# Reading an antibody interface with lambda protein D

The target is bacteriophage lambda head decoration protein D: MNIPGLTVAKTAEGEVKPRVIVCHGGEDGLAKQAIDGSALLIGVSTIVGGGDGEVFDVIRSGLAPVFYSETIAIGDPITANADGRAKKAMSGDFIIGYAEVVGDADELGTIWIAPSKQA

The starting binder is an antibody Fv: VH: QVQLVQSGAEVKKPGASVKVSCKASGYTSTIYINNWVRQAPGQGLEWMGELLALNGMAYYDEKFQGRVTMTRDTSISTAYMELSRLRSDDTAVYYCARPKQGGGPSLAYWGQGTTVTVSS VL: DIQMTQSPSFLSASVGDRVTITCRASQSIETILAWYQQKPEKAPKRLIYKASNLQSGVPSRFSGSGSGTEFTLTISSLQPEDFATYYCQQSYSSPITFGQGTKLEIK

The site combines hydrophobic target residues, including Leu63, Pro65, Phe67 and Leu108 on strands and Ile47 in a loop, with charged ones such as Lys17, Arg19, Arg85, Asp106 and Glu107. Binder residues are marked HC (heavy chain) or LC (light chain), and numbering is sequential along each chain.

All structures here are computed, and every effect on binding is an estimate that no experiment has checked. Each round mutates the best design so far, called the parent.

## CDR-H2 and CDR-L1

Problem: HC Leu54, in CDR-H2, rests against target Leu63. What does HC Leu54Ala do?

Solution: It is expected to enhance affinity, and the variant becomes the parent. Alanine still reaches target Leu63, so the extra bulk of leucine appears unnecessary.

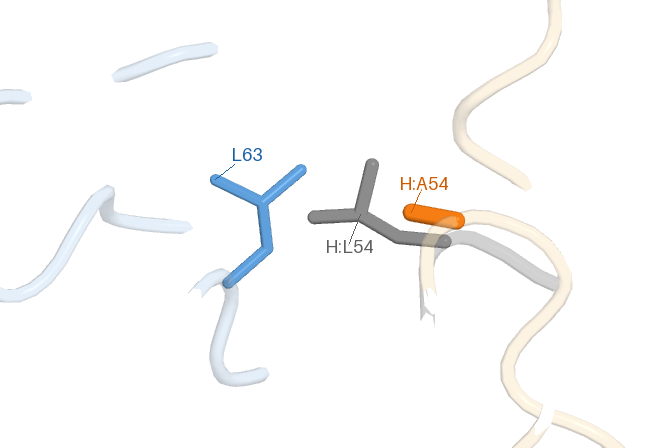
HC Leu54Ala beside target Leu63, with the old binder laid onto the new pose, the old side chain gray, the new one orange and the target blue. Only one of the repeated predictions is pictured each time, with dashes for its possible hydrogen bonds; the description keeps to bonds found in a majority of the models.

Problem: HC Glu50 in CDR-H2 forms a salt bridge with target Arg19 and touches target Ile47, while LC Ile32 in CDR-L1 meets target Phe67. How do HC Glu50Lys and LC Ile32Val fare together?

Solution: The calculation strongly disfavors them, and the parent stays. No reliable pose emerges. A lysine facing arginine would plausibly be repelled, though the shorter valine may also contribute.

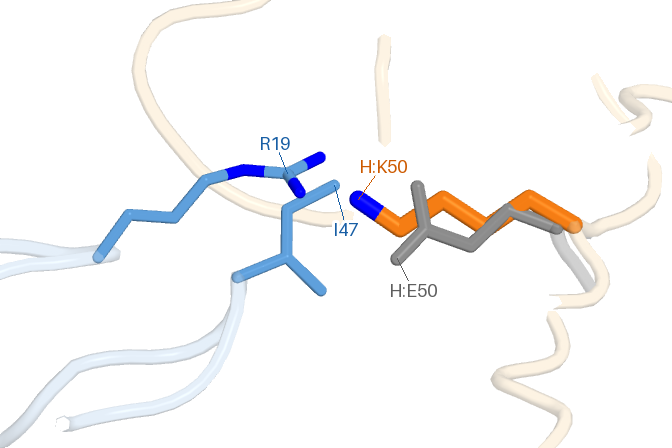
HC Glu50Lys laid onto the parent's pose, near target Arg19 and Ile47.

Problem: In CDR-L1, LC Glu30 pairs with target Lys17 and Arg85, and LC Ile32 touches target Phe67. What follows from LC Glu30Tyr with LC Ile32Tyr?

Solution: The pair is predicted to be beneficial and is carried forward. LC Tyr30 hydrogen-bonds to target Lys17. LC Tyr32 lies against target Phe67 and Arg85, hydrogen-bonding to the latter, and LC Tyr92 also gains contact with target Phe67. Broader packing and new hydrogen bonds may outweigh the lost salt bridges, but neither mutation can be credited alone.

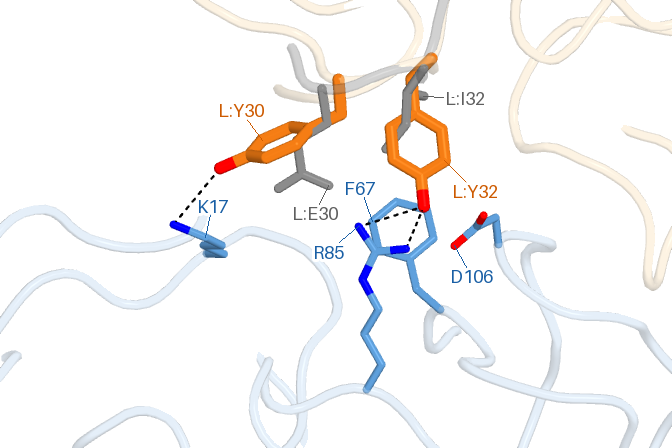
LC Glu30Tyr and LC Ile32Tyr with target Lys17, Phe67, Arg85 and Asp106.

## The CDR3 loops and their neighbors

Problem: HC Gly102 in CDR-H3 only grazes the target around Val102, whereas LC Tyr32 engages target Phe67 and Arg85. What happens with HC Gly102Ser and LC Tyr32His?

Solution: Together they are expected to reduce affinity, so both are dropped. The serine meets target Val102, and the histidine keeps target Phe67 and the hydrogen bond to Arg85 while adding packing and a backbone hydrogen bond at target Asp106. Packing against target Arg85 is lost, but the contacts offer no clear explanation.

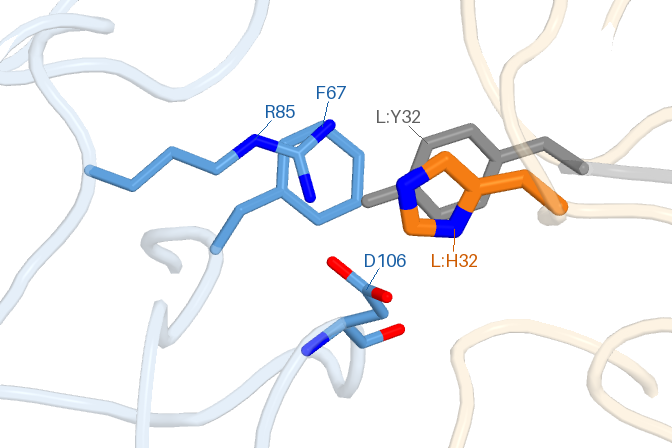
LC Tyr32His with target Phe67, Arg85 and Asp106.

Problem: LC Ile96 in CDR-L3 sits against target Ile47. What is the effect of LC Ile96Tyr?

Solution: It is predicted to be strongly deleterious and is set aside. The tyrosine keeps target Ile47 and hydrogen-bonds to target Arg19, but LC Tyr32 loses target Arg85 and LC Ser93 loses target Pro18. The larger ring probably shifts the light chain, at a cost the new bond cannot repay.

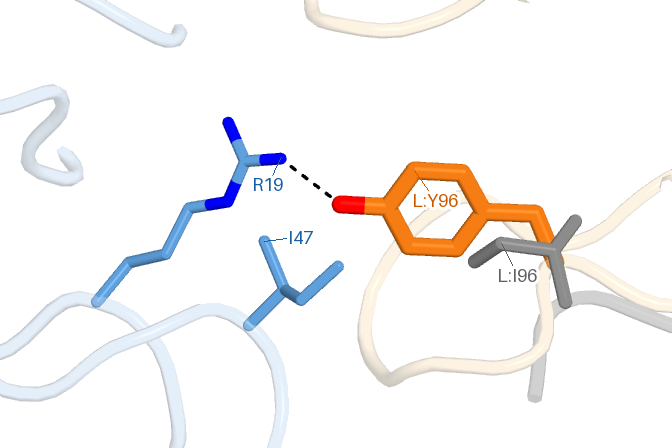
LC Ile96Tyr with target Arg19 and Ile47.

Problem: HC Gly103 in CDR-H3 shares a main-chain hydrogen bond with target Leu108. How does HC Gly103Gln compare?

Solution: The calculation disfavors it, and glycine stays. The glutamine finds no lasting partner, and HC Pro105 comes away from target Phe67. A side chain here may disturb a loop shape that glycine allows.

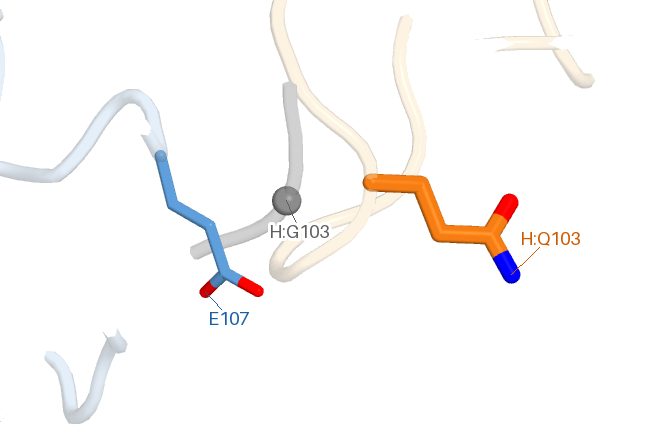
HC Gly103Gln near target Glu107.

## Around CDR-H1 and CDR-H2

Problem: HC Ala53 in CDR-H2 makes only glancing contact with target Asn2. What should we expect from HC Ala53Thr?

Solution: The mutation is predicted to be about neutral and is not adopted. Threonine makes no stable contact. HC Thr30 gains target Val101 and Thr110, HC Ile31 trades target Leu63 and Thr110 for Leu108, and HC Gly103 loses its bond to target Leu108. These shifts may roughly cancel.

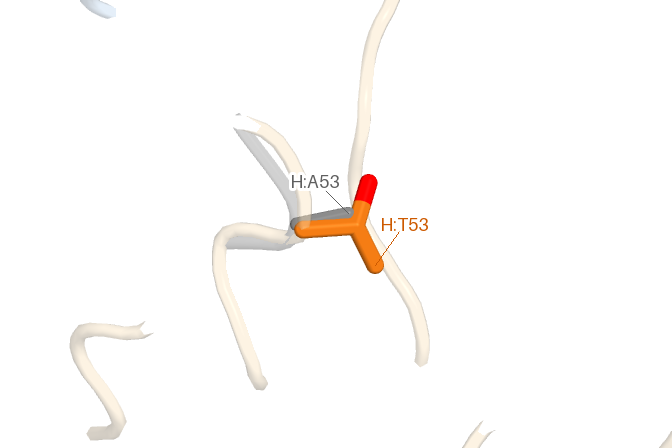
HC Ala53Thr, with no target residue close enough to draw.

Problem: In CDR-H1, HC Ile31 touches target Leu63 and Thr110, and HC Ile33 covers target Pro65. Where do HC Ile31Val and HC Ile33Glu lead?

Solution: They are expected to reduce affinity sharply, and the parent stands. The valine keeps only target Thr110, while the glutamate remains against target Pro65. LC Thr31 and LC Tyr32 gain target Asp106, and the latter stops packing against target Arg85. Placing a charge on a nonpolar surface is a likely cost, perhaps compounded by the smaller valine.

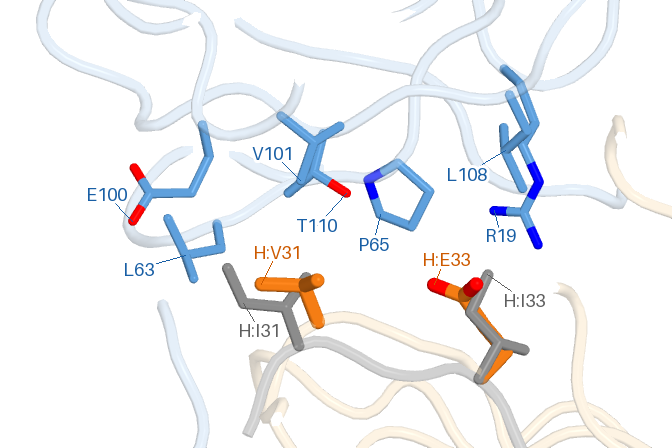
HC Ile31Val and HC Ile33Glu among target residues including Leu63, Pro65, Glu100 and Thr110.

Problem: HC Ile33 lies on target Pro65, and LC Tyr32 contacts target Phe67 and Arg85. What about HC Ile33Tyr with LC Tyr32Phe?

Solution: This pair is disfavored by the calculation and discarded. HC Tyr33 adds target Leu108 and a hydrogen bond to target Thr110, while LC Phe32 adds target Asp106 but loses the hydrogen bond to Arg85. HC Glu50, HC Ala54 and HC Pro105 lose their packing on target Ile47, Leu63 and Phe67, respectively, suggesting that local gains come at the expense of the wider fit.

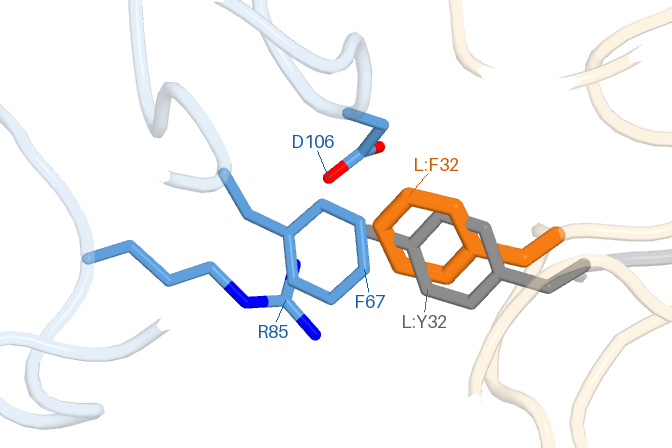
LC Tyr32Phe with target Phe67, Arg85 and Asp106.

Problem: HC Glu50 pairs with target Arg19 and leans on target Ile47. How does the interface respond to HC Glu50Tyr?

Solution: The change is predicted to be highly deleterious, so glutamate remains. The complex cannot be placed with confidence. Tyrosine removes the complementary charge and adds bulk, and either could be responsible.

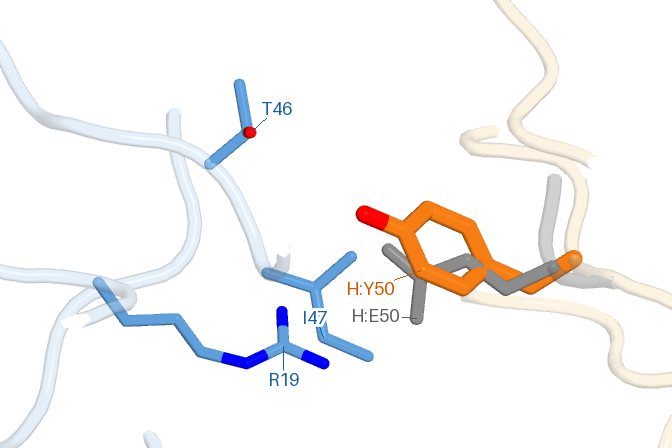
HC Glu50Tyr laid onto the parent's pose, near target Arg19, Thr46 and Ile47.

## Loops across both chains

Problem: HC Gly102 skims the target near Val101, Val102 and Glu107, while LC Tyr32 rests on target Phe67 and Arg85. What do HC Gly102Ile and LC Tyr32Glu bring?

Solution: The calculation heavily disfavors the variant, and the parent is kept. With no dependable pose, the cause is uncertain. A branched side chain may crowd CDR-H3, and glutamate may suit target Phe67 and the nearby Asp106 poorly.

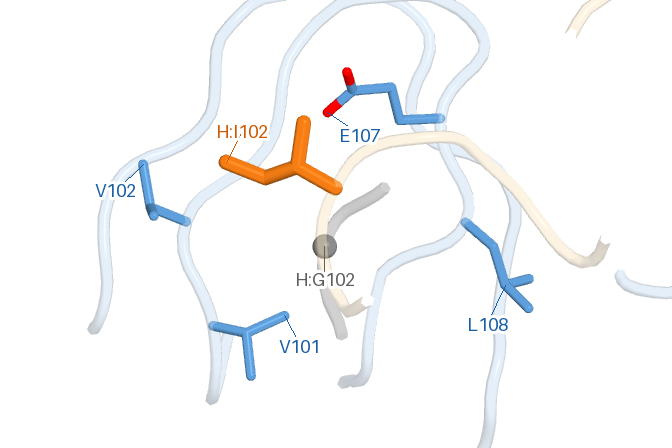
HC Gly102Ile with target Val101, Val102, Glu107 and Leu108.

Problem: In CDR-L3, LC Ser93 touches target Pro18. LC Ser94 touches target Ile47 and Val48, with a main-chain hydrogen bond to the former. What comes of LC Ser93Glu and LC Ser94Gly?

Solution: The combination is expected to enhance affinity and becomes the parent. The Pro18 contact and the main-chain bond survive, though glycine gives up the serine's packing. HC Trp47 now meets target Ile47, HC Met57 meets target Ile59, and HC Asn55 bonds to the backbone of target Leu63. The two mutations may let the heavy chain settle closer.

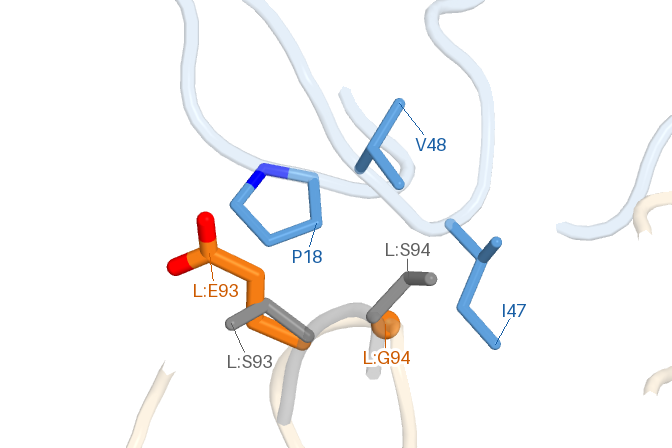
LC Ser93Glu and LC Ser94Gly with target Pro18, Ile47 and Val48.

Problem: HC Leu52 in CDR-H2 presses on target Pro65, and HC Gly104 in CDR-H3 brushes target Glu107 and Leu108. What is the verdict on HC Leu52Asn with HC Gly104Glu?

Solution: Predicted affinity is essentially unchanged, and the parent stays. The asparagine only grazes target Pro65, as the glutamate does target Glu107. HC Trp47 loses target Ile47, and HC Glu50 loses its salt bridge to target Arg19. The contacts do not explain why this costs so little.

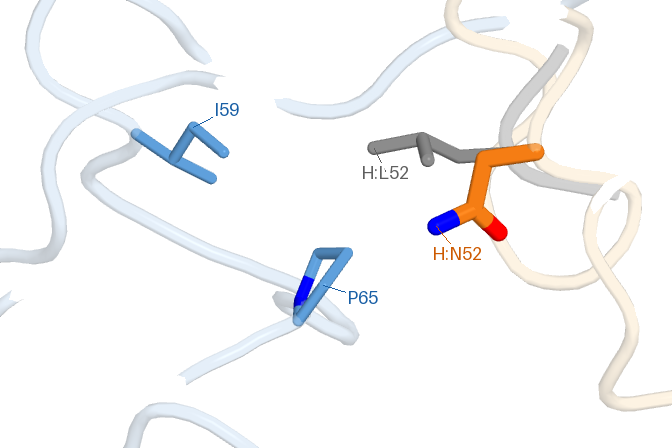
HC Leu52Asn with target Ile59 and Pro65.

Problem: HC Pro105 in CDR-H3 nestles against target Phe67 and Leu108, and LC Glu93 touches target Pro18. How do HC Pro105Trp and LC Glu93Tyr perform?

Solution: They are expected to reduce affinity greatly and are left behind. No trustworthy pose results. Tryptophan may be too large for the space and lacks proline's backbone constraint, although the tyrosine's share is unknown.

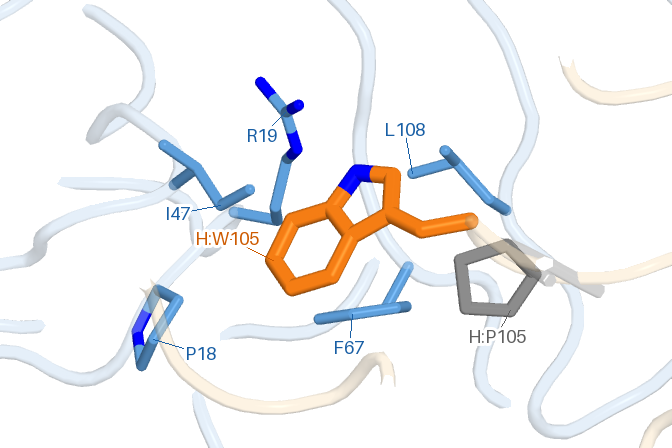
HC Pro105Trp with target Pro18, Arg19, Ile47, Phe67 and Leu108.

Problem: HC Leu52 contacts target Pro65. LC Tyr32 now lies against target Phe67, Arg85 and Asp106, hydrogen-bonding to Arg85 and the Asp106 backbone. What results from HC Leu52Phe with LC Tyr32Ile?

Solution: The calculation favors the pair, and both are kept. HC Phe52 spans target Leu63 and Pro65. LC Ile32, the starting residue, touches only target Phe67, while LC Lys50 gains packing on target Asp106 and Glu107. HC Asn55 and HC Gly103 lose their bonds to target Leu63 and Leu108. Wider hydrophobic coverage may outweigh the lost hydrogen bonds, but the two effects cannot be separated.

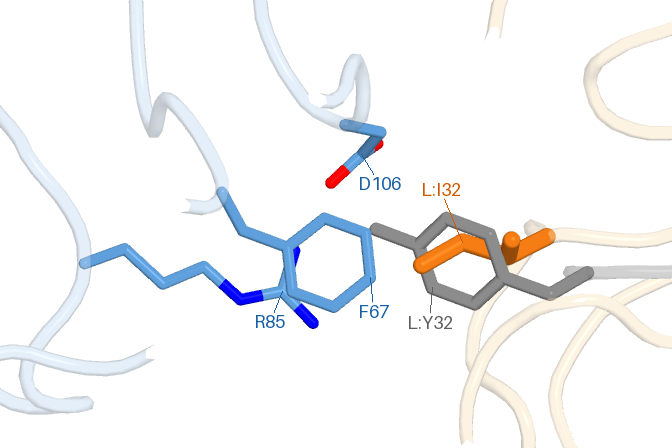
LC Tyr32Ile with target Phe67, Arg85 and Asp106.

## The whole interface

That variant is the best overall: VH: QVQLVQSGAEVKKPGASVKVSCKASGYTSTIYINNWVRQAPGQGLEWMGELFAANGMAYYDEKFQGRVTMTRDTSISTAYMELSRLRSDDTAVYYCARPKQGGGPSLAYWGQGTTVTVSS VL: DIQMTQSPSFLSASVGDRVTITCRASQSIYTILAWYQQKPEKAPKRLIYKASNLQSGVPSRFSGSGSGTEFTLTISSLQPEDFATYYCQQSYEGPITFGQGTKLEIK

It differs from the start by HC Leu52Phe, HC Leu54Ala, LC Glu30Tyr, LC Ser93Glu and LC Ser94Gly. The calculation favors it over the start by a wide margin and models its interface with confidence.

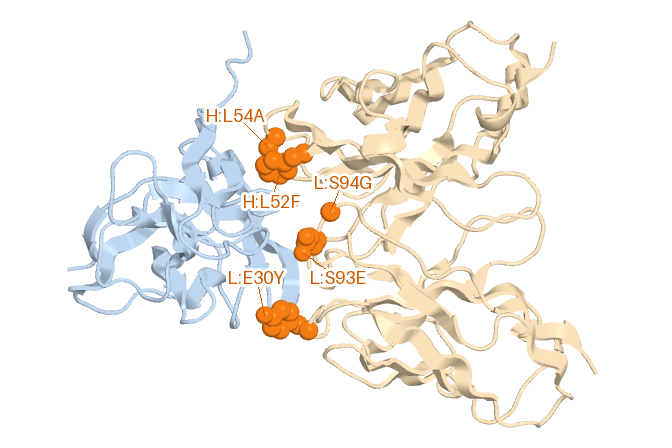
The whole complex, with the target pale blue, the binder pale orange and side chains that differ from the start as orange spheres.

The predictions favor nonpolar side chains over the target's hydrophobic strands. HC Ile31, HC Ile33, HC Phe52 and a small HC Ala54 cover target Leu63 and Pro65, while HC Pro105, LC Ile32 and LC Tyr92 surround target Phe67. In the loop, target Ile47 is held by HC Trp47, HC Tyr59, LC Ile96 and the backbone of LC Gly94. Tyrosine at LC 30 and glutamate at LC 93, like that glycine and HC Phe52, are supported only as members of pairs.

The favored design also matches charges, with HC Glu50 facing target Arg19 and LC Lys50 facing target Glu107. Since one neutral variant loses the Arg19 bridge, the fit of HC Glu50 may matter as well as its charge.

The calculations argue against tyrosine at HC 50 or LC 96 and against glutamine in place of HC Gly103. Paired mutations also cast doubt on lysine at HC 50, acids at HC 33 or LC 32, and bulk at HC 33, HC 102 or HC 105. Overall, they favor preserving the hydrophobic fit over adding a hydrogen bond that disturbs it.